# A helix and a strand against acetolactate synthase

The starting design is an 88-residue minibinder that rests a helix and a strand against acetolactate synthase from Sporolactobacillus, possibly a single domain of it.

Target: MKRTVHALVSGEDSALFRVTAVFSRQKLNIASLTFKRSGGTNGTSDMKIVTDVENERQARQLIGQLNKLVDVISAADISELPDCDKEKECVAPEINPGC

Starting design: DEFVEEIKKIIPEAFEVARPLLRFMVENKISPEAINKIMILLLQLAMKAAFYIIKENGDDDYDITVTPEPDEDNGGKISVDIEIESNN

Backbone model:
Amino acid sequence: MKRTVHALVSGEDSALFRVTAVFSRQKLNIASLTFKRSGGTNGTSDMKIVTDVENERQARQLIGQLNKLVDVISAADISELPDCDKEKECVAPEINPGC
Amino acid sequence: DEFVEEIKKIIPEAFEVARPLLRFMVENKISPEAINKIMILLLQLAMKAAFYIIKENGDDDYDITVTPEPDEDNGGKISVDIEIESNN
């Protein structure tokens, strides 16, 4: 089953290597990897990784391993979220919370 | 954009270098885990090349997507597609 993982990371090169190394150690493929950086000053970036897992337990293990990385601020499985937009639009289509 | 073409050029060259190794591994029935590690290494290389090009242009606002596309319908060929979007 495919799972989409979102990780908020600090840095670029080290975060990339450490996160993808987790996938290599877990014997997980990477079907798609998106690395997005906003022109902010906090030095954080967003990573979205699509991978194939065998079960939910493997997905939870992956998230736990990612959260252990020093470069990862937070990691979560976002596969169950509605796919109404990417990260450019932070609201659902019918509701605008005014953020 | 000329920026995107630079990255596309570097990535295929890296895969052409790796292609004989990957073909040898498949032909000799090397484990799928080893093949997956090589694909991840190639993905890491592609991302590093993209980071370098973007930093050369001075962009701080970008979106890089790398999609390894295994071609199972065409006899198990391995390919990677890379897309970079600059928001400047």

The binder's second helix covers a hydrophobic patch including target Leu16, Phe17, Ile30 and Leu33, and reaches the target's acidic Glu12 and Asp13. Its first strand pairs with the target's backbone from Leu33 to Gly39. All structures and binding changes here are computed, with nothing measured at the bench. Each design mutates the best binder so far, called the working design.

## The strand edge and the helix beside it

Lys37Gln/Asp60Glu/Ile64Phe/Thr65Ile mostly alters the strand. Binder Asp60, Ile64 and Thr65 hydrogen-bond to target Gly39, Phe35 and Thr34, while binder Lys37 grazes target Ser24. Predicted affinity falls relative to the working design. The variant has no reliable placement; losing the threonine hydroxyl may contribute.

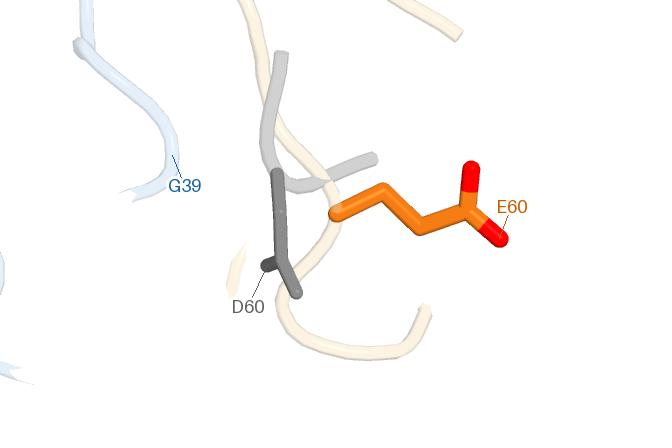
Asp60Glu near target Gly39, with the old side chain gray, the new one orange and the target blue. Each close-up shows one of several predicted models, with close polar atoms joined by dashes; the description keeps to bonds found in a majority of the models.

Asn36Met/Leu43Arg/Lys48Phe/Asp63Asn replaces, among others, a leucine against target Ile30 and Leu33 and a lysine paired with target Asp13. The modelled complex seems far more loosely bound. Its geometry is uncertain, but burying arginine's charge among hydrophobic residues is probably costly.

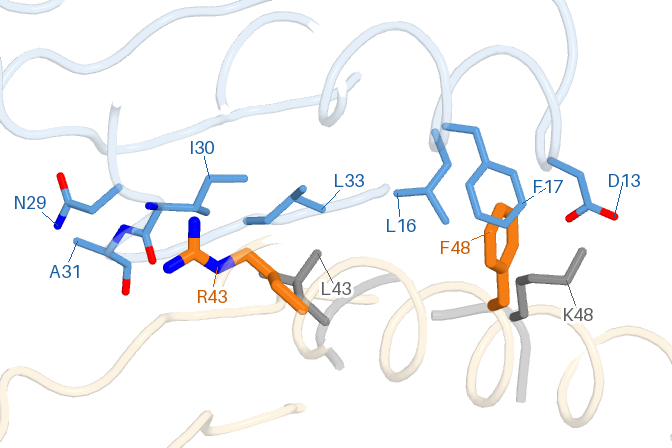
Leu43Arg and Lys48Phe, overlaid on the earlier pose, near target Asp13, Phe17, Ile30 and Leu33.

Asn36Arg/Asp61Pro/Tyr62Lys/Val66Ile removes a tyrosine that lies against target Phe35 and Arg37 and hydrogen-bonds to target Glu12. If tested, this design should come out behind the working design. No clear pose emerges. The missing ring could matter, as could proline's constraint on the strand.

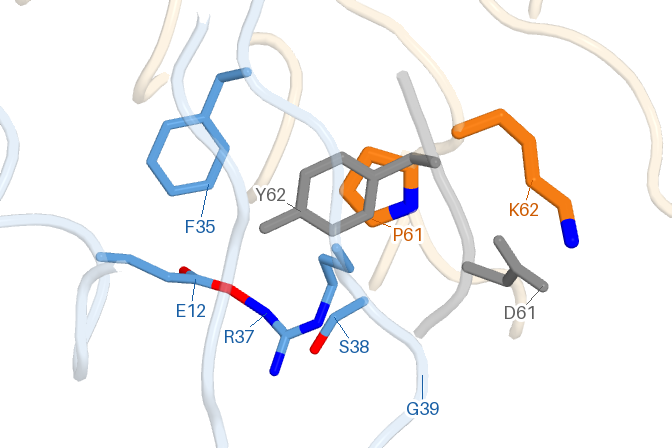
Tyr62Lys and Asp61Pro near target Glu12, Phe35 and Arg37.

Phe51Tyr/Asp63Phe/Ile64Asn/Pro68Gln changes the ring nestled among target Glu12, Asp13, Leu16 and Phe35, plus three strand residues. It leaves the predicted hold much looser. The new contacts are unresolved, though asparagine generally supports a strand less well than isoleucine.

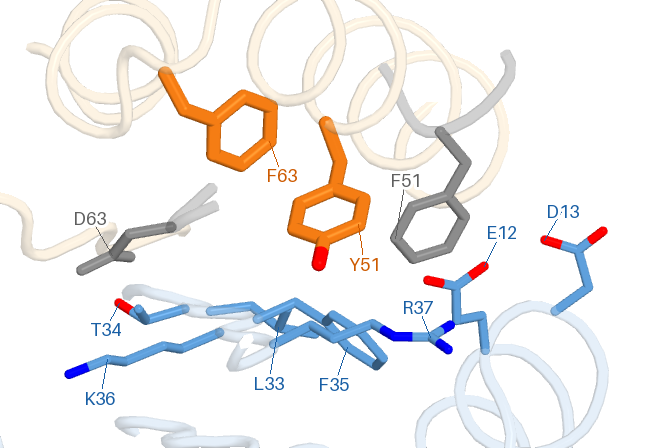
Phe51Tyr and Asp63Phe, overlaid on the earlier pose, near target Glu12, Phe35 and Lys36.

## Along the helix face

Asn36Ile/Ile40Leu/Thr65Asp/Asn87Gln replaces hydrogen-bond partners of target Leu28 and Thr34, and reshapes the isoleucine among target Thr20, Phe23, Ser24 and Ile30. The computed call: much worse. With no dependable structure, lost hydrogen bonds and altered packing are both plausible causes.

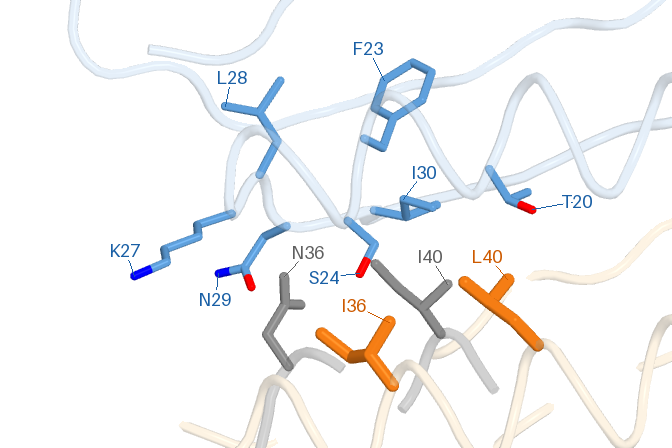
Ile40Leu and Asn36Ile near target Phe23, Leu28 and Ile30.

Glu33Met/Leu43Met/Lys48Glu/Asp61Asn changes residues touching target Lys27, Leu33, Asp13 and Ser38, respectively. Predicted affinity drops. Binder Met33 still meets target Lys27, binder Met43 keeps target Ile30 but loses Leu33, and binder Asn61 only skims the surface. Binder Glu48 now sits near target Asp13, so repulsion probably replaces the salt bridge.

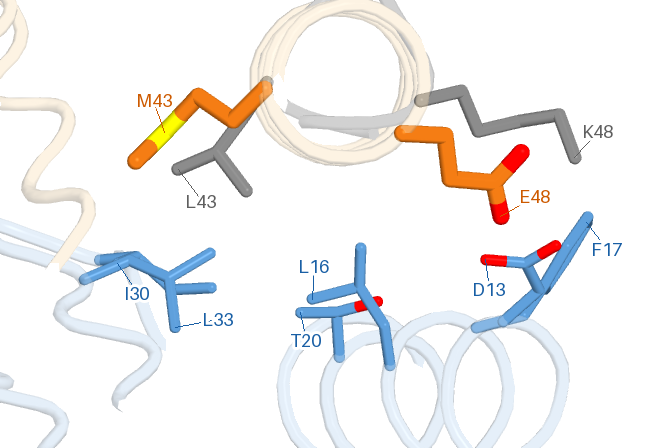
Leu43Met and Lys48Glu near target Asp13, Ile30 and Leu33.

Lys48Glu/Phe51Tyr/Lys55Met/Asp61Glu replaces the lysines that pair with target Asp13 and Glu12. The complex seems much more loosely bound in the prediction. The pose is unsettled, but trading positive charge for negative beside an acidic patch is a likely penalty.

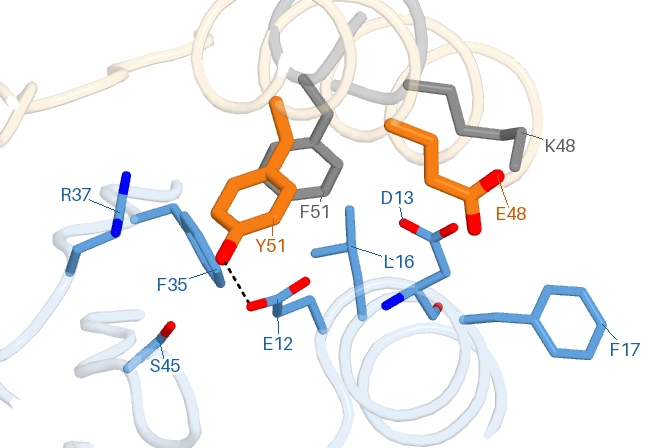
Phe51Tyr and Lys48Glu near target Glu12, Asp13 and Phe17.

Gln44Arg/Tyr62Lys/Val66Ile/Asn87Ile swaps the glutamine hydrogen-bonded to target Thr20 and the tyrosine against target Phe35. In a test, it is expected to trail the working design by a wide margin. It cannot be placed with confidence; long, charged side chains may suit these partly hydrophobic sites poorly.

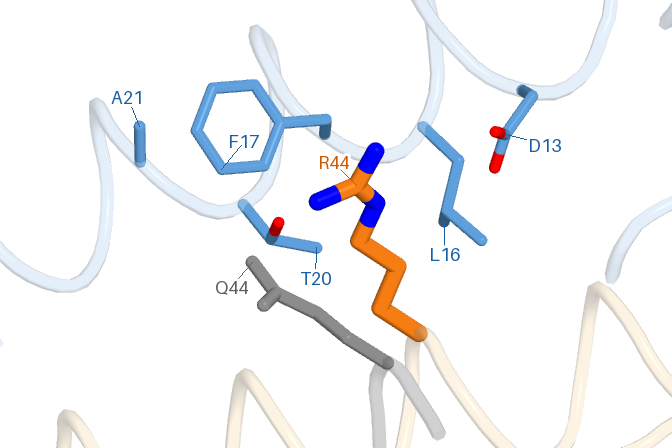
Gln44Arg near target Leu16, Phe17 and Thr20.

Ile40Tyr/Asp61Leu/Thr65Met/Asn87Trp enlarges the residue facing target Phe23 and Ile30 and removes the hydroxyl near target Thr34. The modelled grip ends up far looser. No trustworthy contacts are available, though tyrosine may be too bulky for the isoleucine's niche.

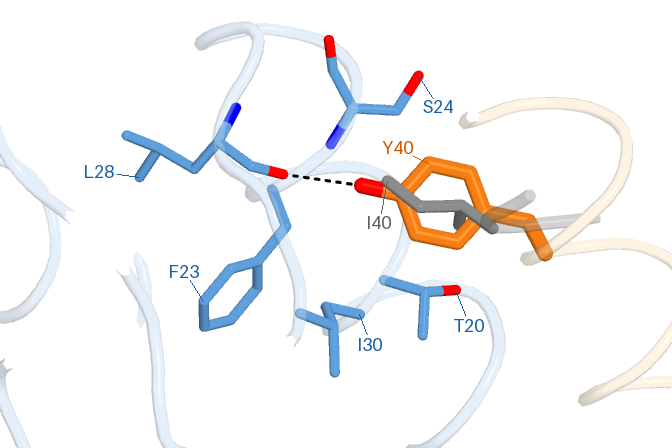
Ile40Tyr near target Thr20, Phe23, Ser24 and Ile30.

Leu43Ala/Gln44Met/Phe51Leu/Asn87Asp changes helix residues covering target Leu33, Phe17 and Phe35. The predicted verdict is worse. The arrangement is uncertain, and smaller side chains at binder positions 43 and 51 might leave the patch less well covered.

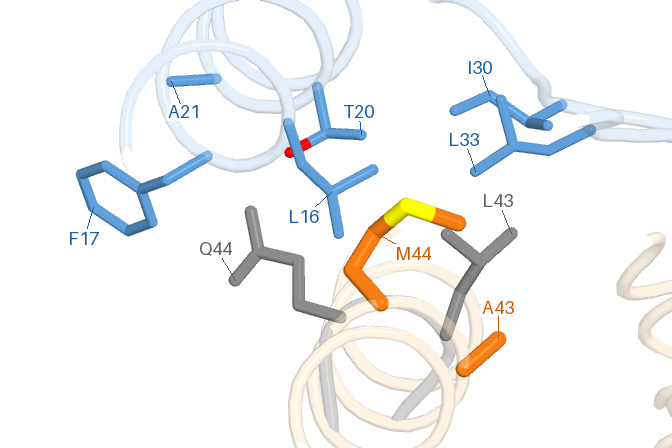
Gln44Met and Leu43Ala near target Phe17, Thr20 and Leu33.

Gln44Arg/Phe51Met/Asp60Thr/Tyr62Glu replaces the partner of target Thr20 and both rings against target Phe35. Computed affinity falls sharply. No pose is convincing, but losing aromatic packing while adding an acid near target Glu12 could explain it.

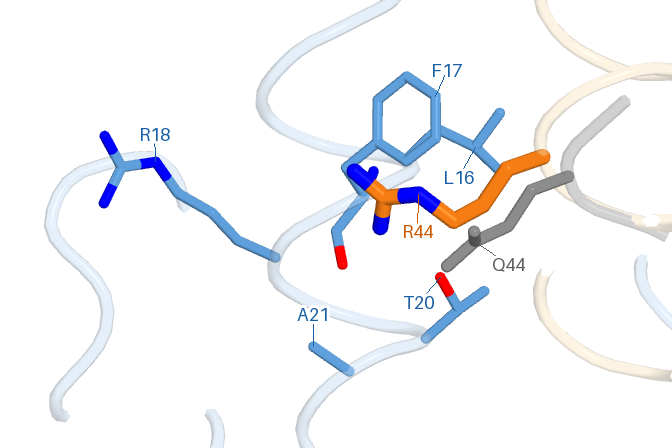
Gln44Arg, overlaid on the earlier pose, near target Phe17 and Thr20.

Ile40Thr/Leu43Lys/Phe51Tyr/Asp61Glu puts polar residues in place of the isoleucine and leucine that flank target Ile30. The predicted complex looks much less tightly bound. Its contacts cannot be read reliably; as with arginine earlier, a charge at binder position 43 is a suspect.

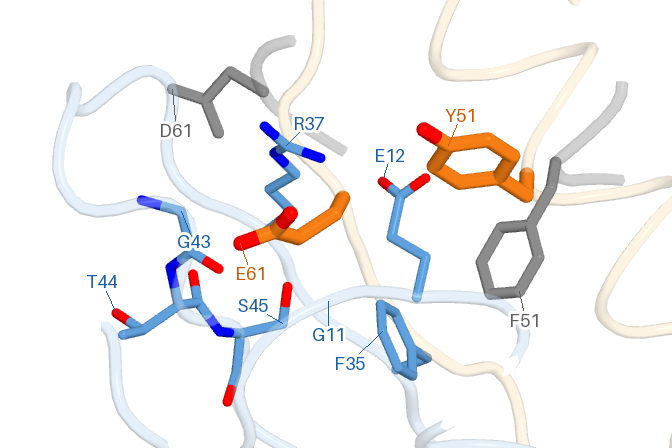
Phe51Tyr and Asp61Glu, overlaid on the earlier pose, near target Glu12, Phe35 and Arg37.

## The hydrophobic patch and its charged rim

Leu43Thr/Lys55Arg/Asp60Tyr/Val66Ile changes the leucine against target Ile30 and Leu33, the lysine paired with target Glu12, and backbone partners of target Gly39 and Leu33. If tested, it should come out far ahead, according to the prediction, and it becomes the working design.

Binder Arg55 forms salt bridges with both target Glu12 and Asp13, something its broad guanidinium group is well shaped for. Binder Thr43 and Ile66 keep their contact with target Leu33, and binder Tyr60 makes a backbone hydrogen bond to target Arg37. Binder Lys48, meanwhile, loses its bridge to target Asp13. Arginine is an appealing explanation, but no mutation here is isolated.

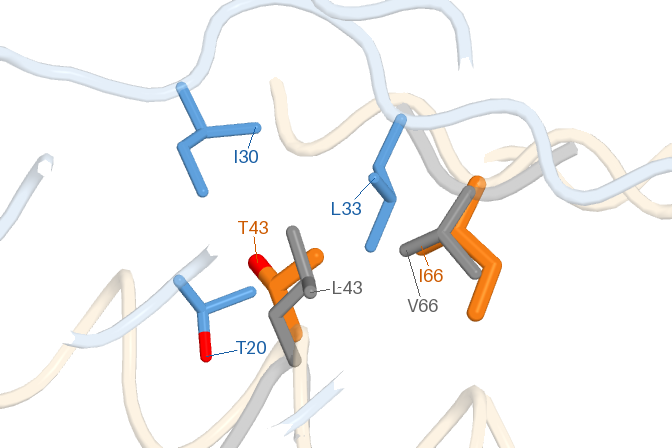
Leu43Thr and Val66Ile near target Thr20, Ile30 and Leu33.

Ile40Val/Asp59Glu/Asp61Glu/Thr65Gln trims the isoleucine against target Phe23, lengthens aspartates now paired with target Arg37, and replaces the partner of target Thr34. It leaves the computed hold looser. Binder Val40 no longer reaches target Phe23 or Ser24, neither glutamate keeps the salt bridge, and binder Gln65 bonds to target Ser32 instead. Side-chain length appears to matter even when the chemistry is conserved.

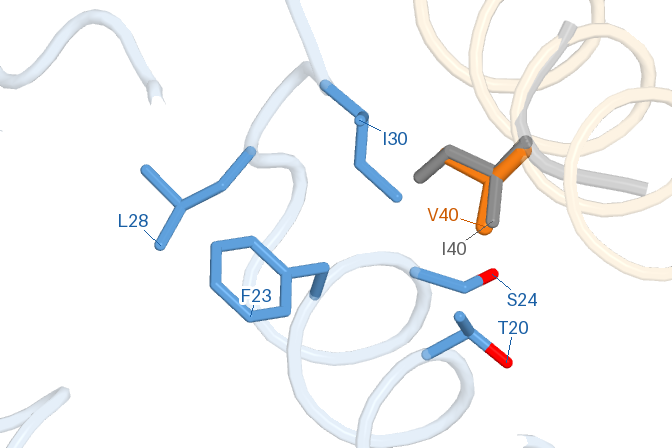
Ile40Val near target Thr20, Phe23, Ser24 and Ile30.

Glu33Asp/Lys48Leu/Asp61Arg/Asp63Glu changes acids touching target Lys27, Arg37 and Lys36, plus the lysine now resting on target Leu16. The computed call is better, and all four mutations join the working design.

Binder Leu48 lies against target Asp13 and Phe17, and binder Glu63 reaches target Thr34 as well as Lys36. Binder Asp33 stays by target Lys27 and binder Arg61 by target Ser38 and Gly39, both without the earlier salt bridges. Added packing may outweigh those losses, and the lysine was perhaps dispensable once binder Arg55 served target Asp13.

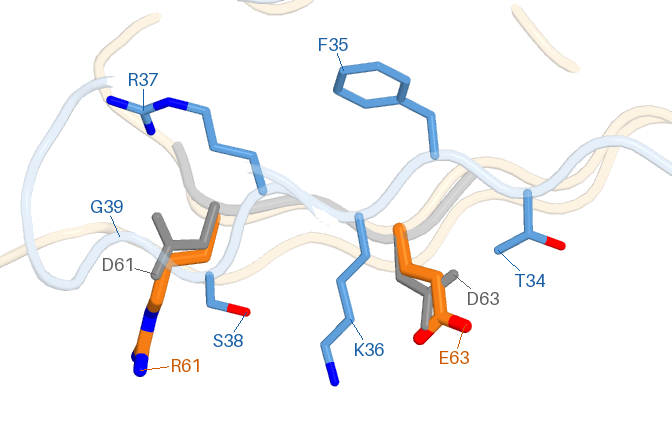
Asp61Arg and Asp63Glu near target Thr34, Lys36, Ser38 and Gly39.

Ile40Glu/Tyr60Leu/Arg61Asn/Glu63Pro alters the contact with target Phe23, Ser24 and Ile30, along with strand residues facing target Thr34 through Gly39. Predicted affinity drops steeply. No firm pose remains. Glutamate probably brings charge into a hydrophobic niche, and proline may distort the strand.

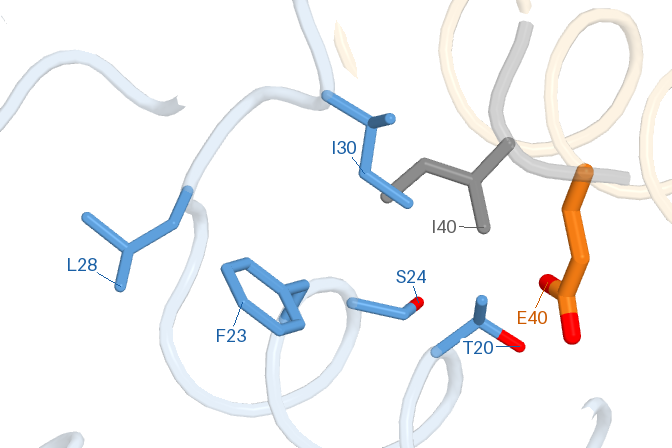
Ile40Glu, overlaid on the earlier pose, near target Phe23, Ser24 and Ile30.

Asp59Ser/Arg61Pro/Tyr62Phe/Thr67Val removes the acid paired with target Arg37 and the hydroxyl bonded to target Glu12. The modelled complex seems more loosely bound. Both interactions disappear, as does the bond from binder Tyr60 to target Arg37, although binder Phe62 keeps its backbone pairing and rests on target Phe35 and Arg37. The lost polar contacts are the likely cost.

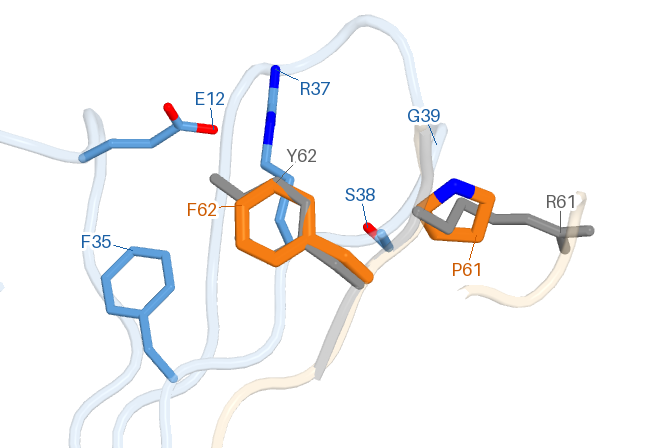
Tyr62Phe and Arg61Pro near target Glu12, Phe35, Arg37 and Ser38.

## What this target wants

The best design carries Glu33Asp/Leu43Thr/Lys48Leu/Lys55Arg/Asp60Tyr/Asp61Arg/Asp63Glu/Val66Ile. It is predicted to bind far better than the start, with a confidently modelled interface.

Final design: DEFVEEIKKIIPEAFEVARPLLRFMVENKISPDAINKIMILLTQLAMLAAFYIIRENGDYRYEITITPEPDEDNGGKISVDIEIESNN

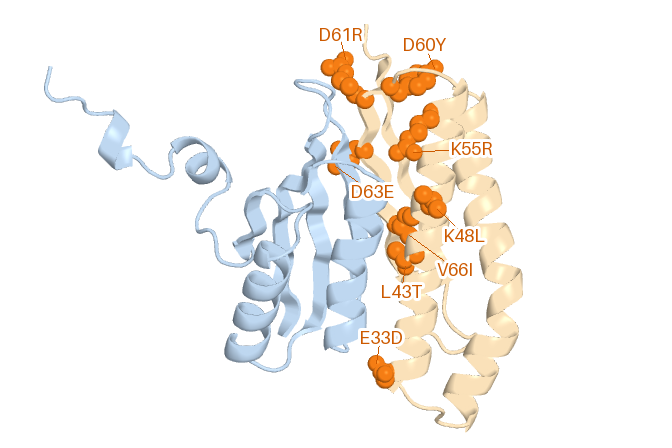
The final complex, with the target pale blue, the binder pale orange and side chains that differ from the start as orange spheres.

Because mutations come in groups, preferences at single positions are inferences. On the binder's helix, the predictions favor hydrophobic Ile40, Met47 and Phe51 over the target's nonpolar patch, though Met47 is never varied. They also favor Asn36 and Gln44 for hydrogen bonds, a modest uncharged residue at 43, and Arg55 facing target Glu12 and Asp13. With that arginine present, leucine suits position 48.

On the binder's strand, they favor intact backbone pairing through Tyr62, Ile64 and Ile66, with hydroxyls kept at 62 and 65. Just before the strand, binder Asp59 supplies a short acid for target Arg37.

The binder changes to avoid, going by the designs predicted to bind more weakly, are charge at 40 or 43, resizing Ile40, acids at 48 or 62, replacing Phe51 or Tyr62, and proline at 61 or 63.